The starting design is a nanobody that sits against the helices of an Hpt domain-containing protein from Palleronia sediminis.

Target: MVWSEGRTGPTTMLIDESRLSTLISDVGADSLGELLDIFERETGQKIASLAACPPERLSAAYHFVKGSAQNLGLAELAALCRQAEHDAARGVIPDAARVRDCFHASFAALRARCD

Starting binder: QVQLQESGGGLVQAGGSLRLSCAASGRTGRIGLMGWFRQAPGKEREFVAAILWVFGLTYDADSVKGRFAISRDNAKNTVYLQMNSLKPEDTAVYYCAAAFRFTRGIPISDYDYWGQGTQVTVSS

Numbering runs sequentially along each chain, not by an antibody scheme. The binder's CDR2 lays L52, V54, F55 and L57 on a largely nonpolar target surface that includes L35, I38, F39, F64 and L72. From CDR3, F102 rests on target V27, S31, E34 and L35, while R101 and R104 pair with target E34 and E42. In CDR1, R30 reaches the backbone of target D26.

Every structure and effect here is computed, not measured. Each mutant is built from and compared with the reference, the best design so far.

## Mutant 1

Does F102G give the target a stronger partner than the reference? No, a far weaker one is predicted, with no reliable pose. Glycine removes the CDR3 ring that covers target V27, S31, E34 and L35, suggesting that this buried surface anchors the binder.

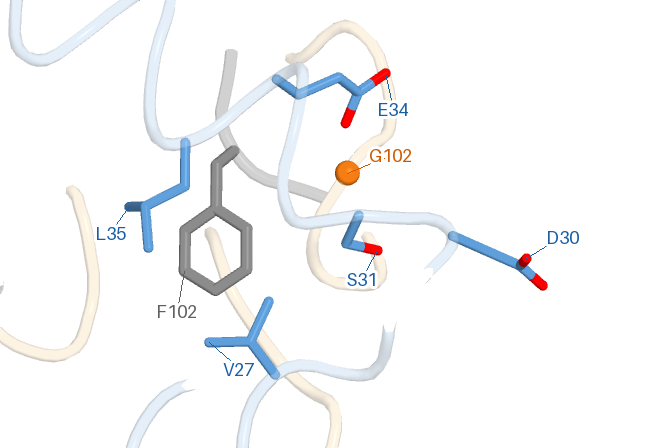
F102G overlaid on the reference pose near target V27, S31, E34 and L35, with the old side chain gray, the new orange and the target blue. In every panel, a dashed line is a polar contact in that particular model; only those that persist from model to model count as bonds in the text.

## Mutant 2

Up, down or flat: binding after V54I and G56S? Up, in the model, and this becomes the reference. In CDR2, I54 keeps valine's contact with target L35 and N71, including the backbone hydrogen bond to N71. Position 56 makes no lasting contact either way, and binder F55 loses N71. Isoleucine may fill the space better, but neither substitution is tested alone.

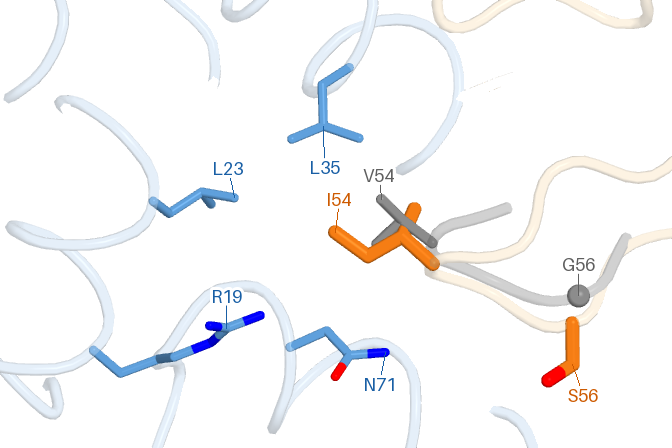
V54I and G56S near target L23, L35 and N71.

## Mutant 3

Would R30N with F102R hurt how the binder sticks? Yes, it is predicted to hurt badly, leaving the pose uncertain. In the reference, R30 hydrogen-bonds to the backbone of target V27. Asparagine shortens that reach, while arginine at 102 brings charge to a partly greasy patch. Either could contribute.

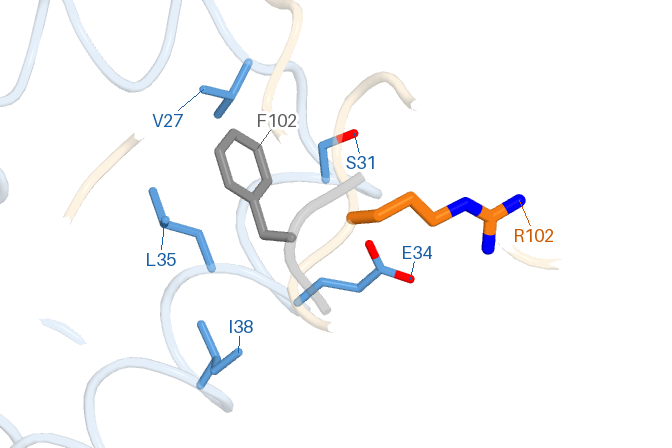
F102R overlaid on the reference pose near target V27, E34 and L35.

## Mutant 4

How would R101D and F102L change engagement with the target? They are expected to weaken it greatly, and no dependable pose emerges. Aspartate replaces the salt-bridge partner of target E34 with a like charge, and leucine lacks the ring's broad face. Both plausibly cost something.

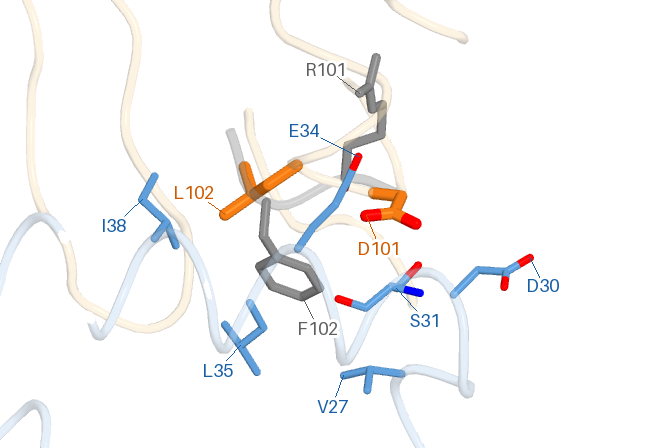
R101D and F102L overlaid on the reference pose near target S31, E34 and L35.

## Mutant 5

With G29Q and F55L, would the binder lose grip? No, its predicted grip tightens, and both carry forward. Q29 in CDR1 adds a hydrogen bond to target D26 where glycine had no steady contact. L55 keeps phenylalanine's contacts with target L35, F39, S68 and L72, so this pocket apparently needs no ring. The credit cannot be divided.

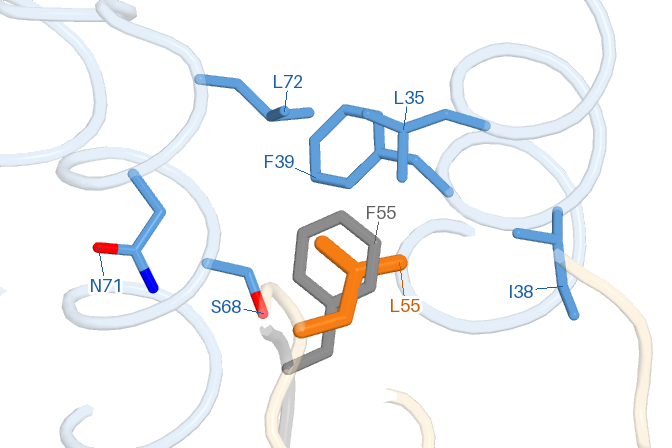
F55L among target L35, F39, S68 and L72.

## Mutant 6

Do Q29Y and F102M make a stronger partner? No, a much weaker one is predicted, without a trustworthy pose. Tyrosine replaces the amide that bonds to target D26, and flexible methionine may cover target V27 and L35 less well than a rigid ring.

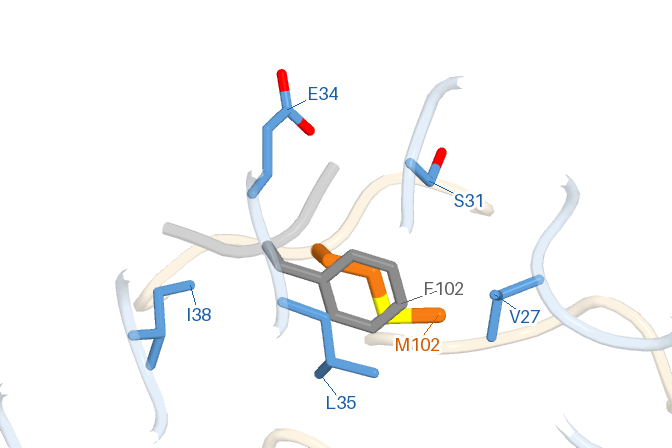
F102M near target V27, S31, E34 and L35.

## Mutant 7

Is binding up, down or flat after R30V and F102S? Far down, by prediction, with the pose unresolved. In this reference, R30 touches target V27, bonds to its backbone and forms a salt bridge with target D30. Valine's side chain can make neither polar link, and serine gives up most of the bulk at 102.

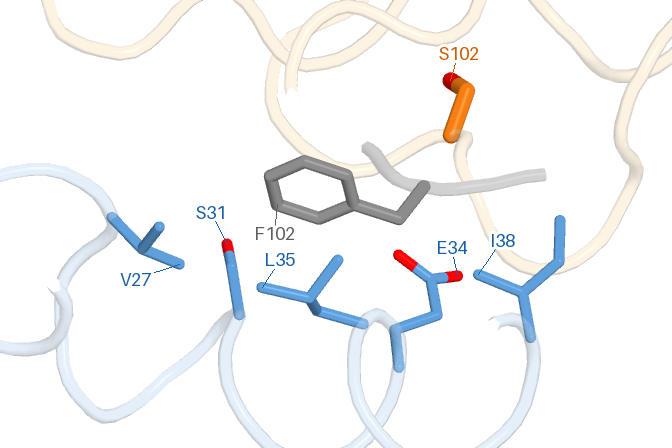
F102S overlaid on the reference pose near target V27, E34 and L35.

## Mutant 8

Would Q29G with R104D hurt binding? Yes, it is predicted to hurt. G29 only grazes target D26, losing the hydrogen bond. In CDR3, R104 pairs with target E42 despite lying near positive R41, whereas D104 merely brushes target I38. The lost bonds may outweigh any relief from repulsion.

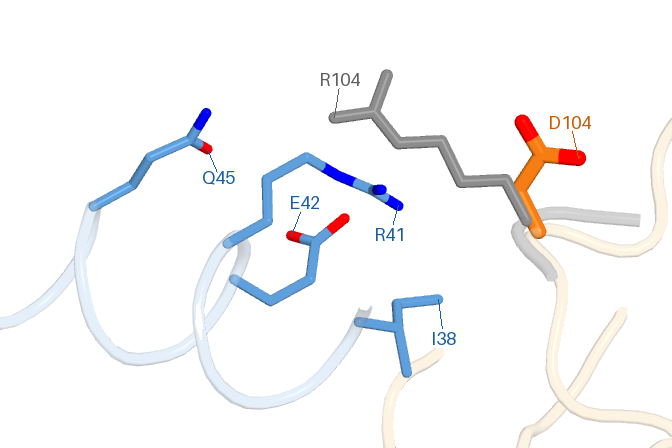
R104D near target I38, R41 and E42.

## Mutant 9

How would L57N change engagement? It strengthens modelled engagement and becomes the reference. Leucine in CDR2 lies against target E42 and F64, while asparagine hydrogen-bonds to E42 instead. An amide probably suits that acidic neighbor better than leucine does.

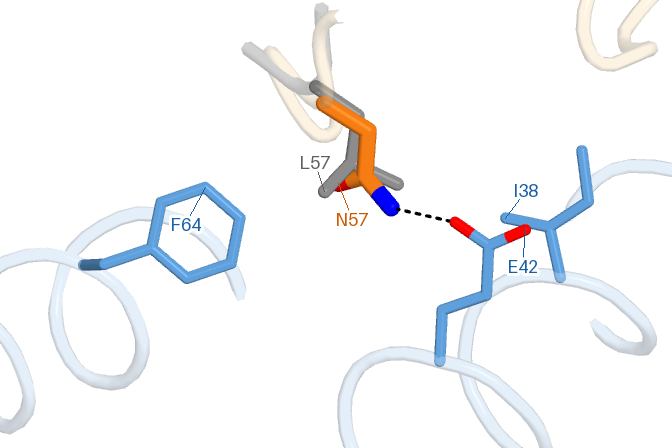
L57N beside target E42 and F64.

## Mutant 10

Would a T103V mutant lose grip? No, its predicted grip stays about the same, and T103 is kept. These similarly shaped side chains only skim target E34 and I38 from CDR3, so the hydroxyl seems to matter little.

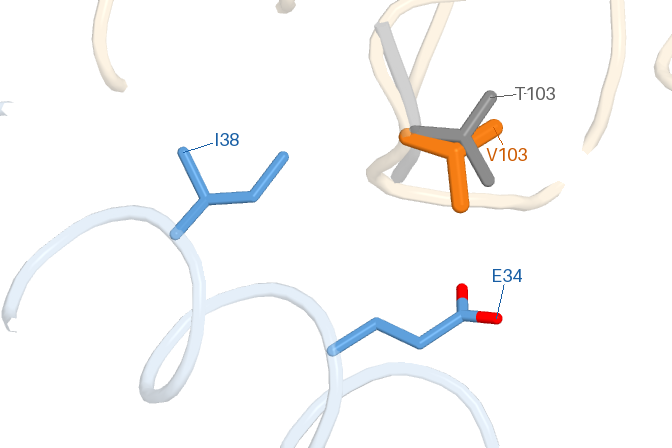
T103V near target E34 and I38.

## Mutant 11

Do S56V and Y59I offer the target a stronger partner? No, the model gives a far weaker one. Position 56 trades a faint touch on target F64 for one on N71. In CDR2, Y59 leans on and hydrogen-bonds to target E42, but I59 makes no stable contact, and binder L55 loses target S68. Losing tyrosine is a plausible cause, though not isolated.

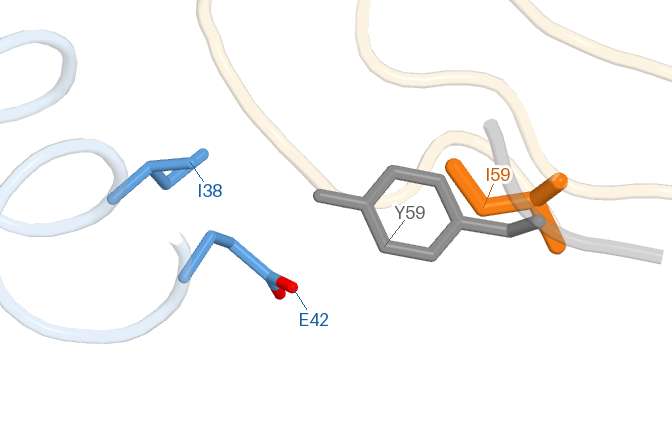
Y59I near target I38 and E42.

## Mutant 12

Which way does binding go after Y59R and F102Y? Down, as computed. R59 replaces tyrosine's contacts with a salt bridge to target E42. Y102 keeps target S31, E34 and L35 but loses V27, and binder L55 slips off target I38 and S68. The new charge pair apparently fails to compensate.

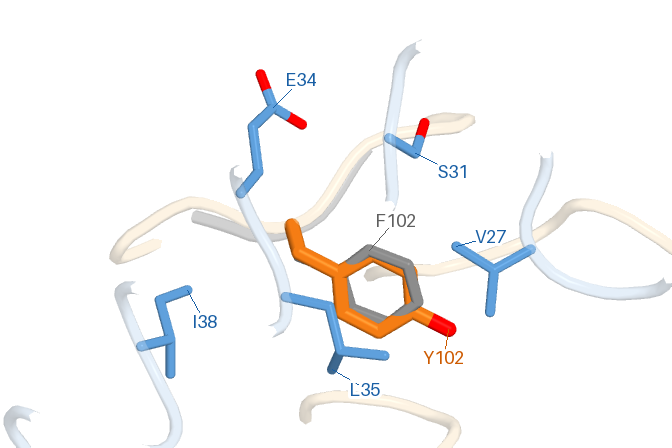
F102Y near target V27, S31, E34 and L35.

## Mutant 13

Would L55P hurt how the binder sticks? Yes, severely, the model predicts. L55 contacts target L35, I38, F39, S68 and L72, with a backbone hydrogen bond to S68. Proline touches only F39 and E42, and binder I54 loses its bond to target N71, although binder R30 gains contact with D26. Lacking a backbone NH, proline probably distorts the loop while underfilling the pocket.

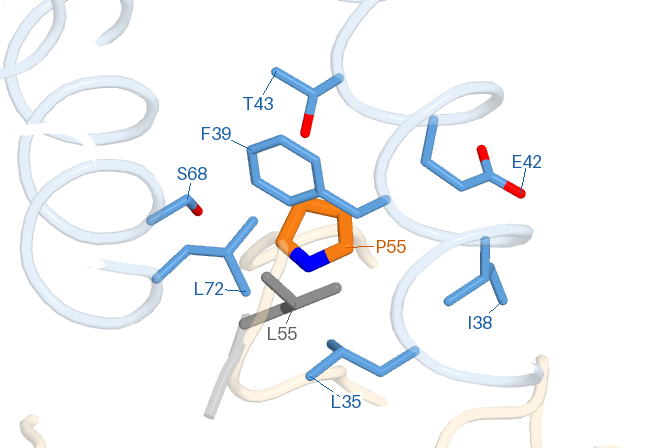
L55P near target L35, F39, E42 and S68.

## Mutant 14

What would S56F and F102H do to engagement? They weaken it sharply in the prediction. F56 barely reaches target F64 and N71. H102 retains target V27 and L35 but loses S31 and E34, while binder F100 loses its backbone bond to S31 and L55 leaves S68. A smaller, more polar ring may seat CDR3 poorly.

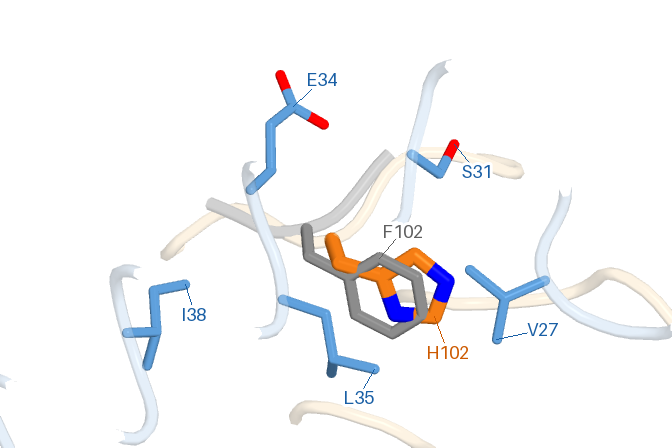
F102H near target V27, S31, E34 and L35.

## Mutant 15

Would N57F loosen the binder's grip? No, the expected grip is about equal, so N57 stays. Phenylalanine exchanges the hydrogen bond to target E42 for packing against E42, F64 and S68, while binder L55 loses target I38 and S68. The gains and losses seem to cancel.

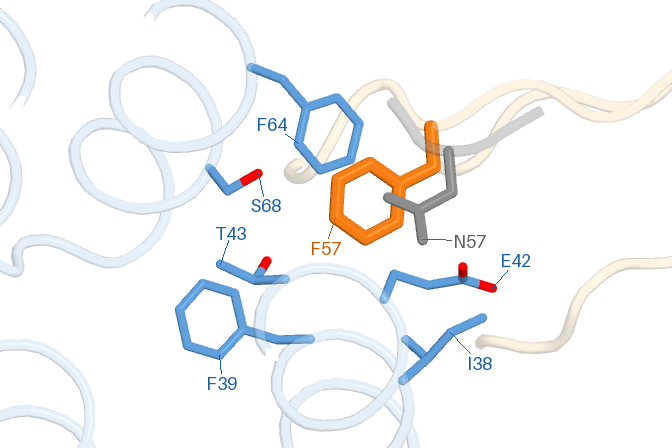
N57F near target E42, F64 and S68.

## Mutant 16

Do R30S and I54M yield a stronger partner? No, a far weaker one is predicted, with no convincing pose. In this reference, R30 rests on target V27, and I54 fits against target L23 and L35 while bonding to N71. Short serine or unbranched methionine could be responsible.

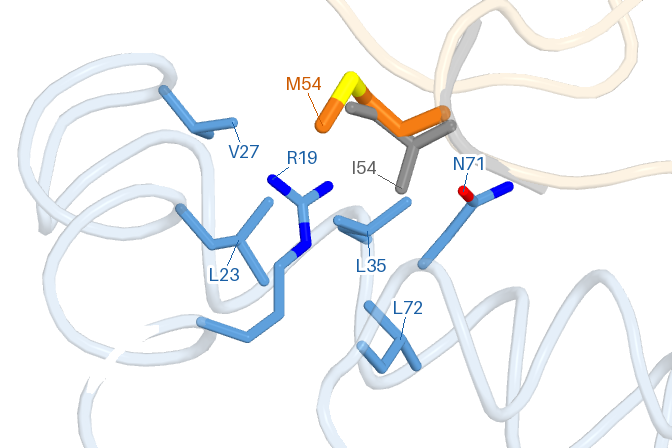
I54M near target L23, L35 and N71.

## Mutant 17

Up, down or flat after R30N and F100Y? Down, in the model. N30 trades packing on target V27 for a hydrogen bond to the D26 backbone. Y100 in CDR3 keeps the backbone bond to target S31, and binder L55 loses target I38. These small shifts do not clearly explain the decline.

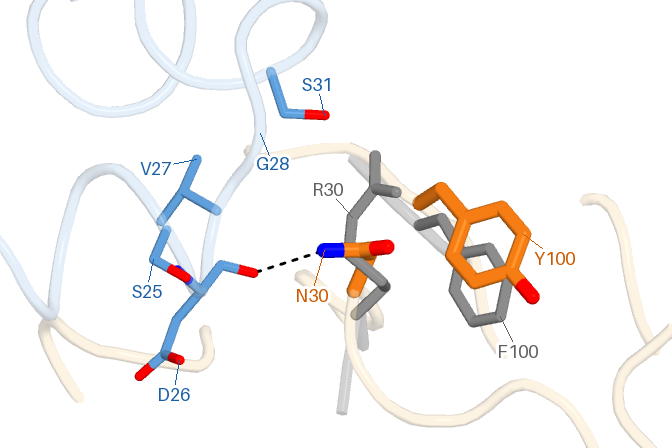
R30N and F100Y near target D26, V27 and S31.

## Mutant 18

Would Y59R with F102S hurt binding? Yes, it is predicted to hurt greatly. R59 pairs with target E42 but sits near positive R41, and S102 has no lasting contact. CDR3 rearranges: R101 leaves target E34 for V27 and S31, F100 loses S31, and T103 bonds to E34. Mutant 12 shares R59 and suffers less, suggesting that the ring at 102 matters.

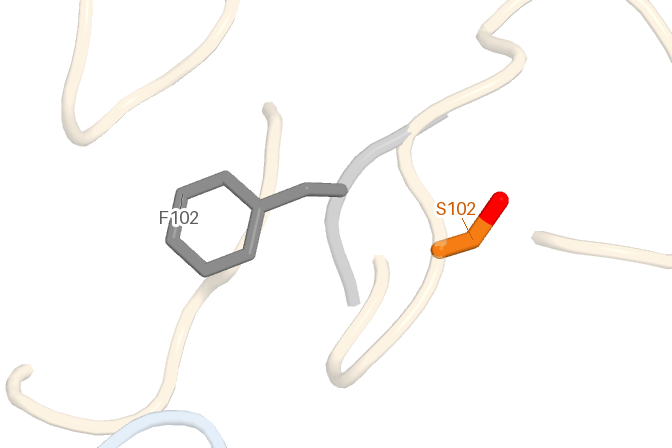
F102S, with the reference laid onto the mutant's pose and no target residues drawn.

## What the target favors

The best design is mutant 9, carrying G29Q, V54I, F55L, G56S and L57N. It has a confidently modelled interface and far better predicted binding than the start.

Final binder: QVQLQESGGGLVQAGGSLRLSCAASGRTQRIGLMGWFRQAPGKEREFVAAILWILSNTYDADSVKGRFAISRDNAKNTVYLQMNSLKPEDTAVYYCAAAFRFTRGIPISDYDYWGQGTQVTVSS

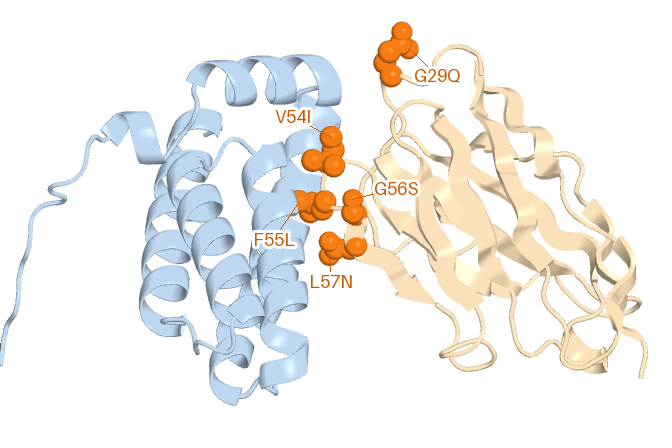
The final complex, with the target pale blue, the binder pale orange and the changed side chains as orange spheres.

The predictions favor two nonpolar anchors. One is binder F102 over target V27 and L35. Every mutant replacing it fares worse, though only glycine is tested alone. The other is CDR2, with branched I54 against target L23 and L35, and L55 in the pocket around F39 and L72, both secured by backbone hydrogen bonds.

Around these, the predictions favor partners for the target's acids: binder R101 for E34, and Y59 and R104 for E42. Position 57 accepts asparagine or phenylalanine, and 103 accepts threonine or valine. Keeping R30 is favored on evidence from paired substitutions only, while Q29's bond to target D26 does not persist in the final model. The changes to avoid are shrinking 102, putting proline at 55 and, less certainly, placing aspartate at 101 or 104 near the target's glutamates.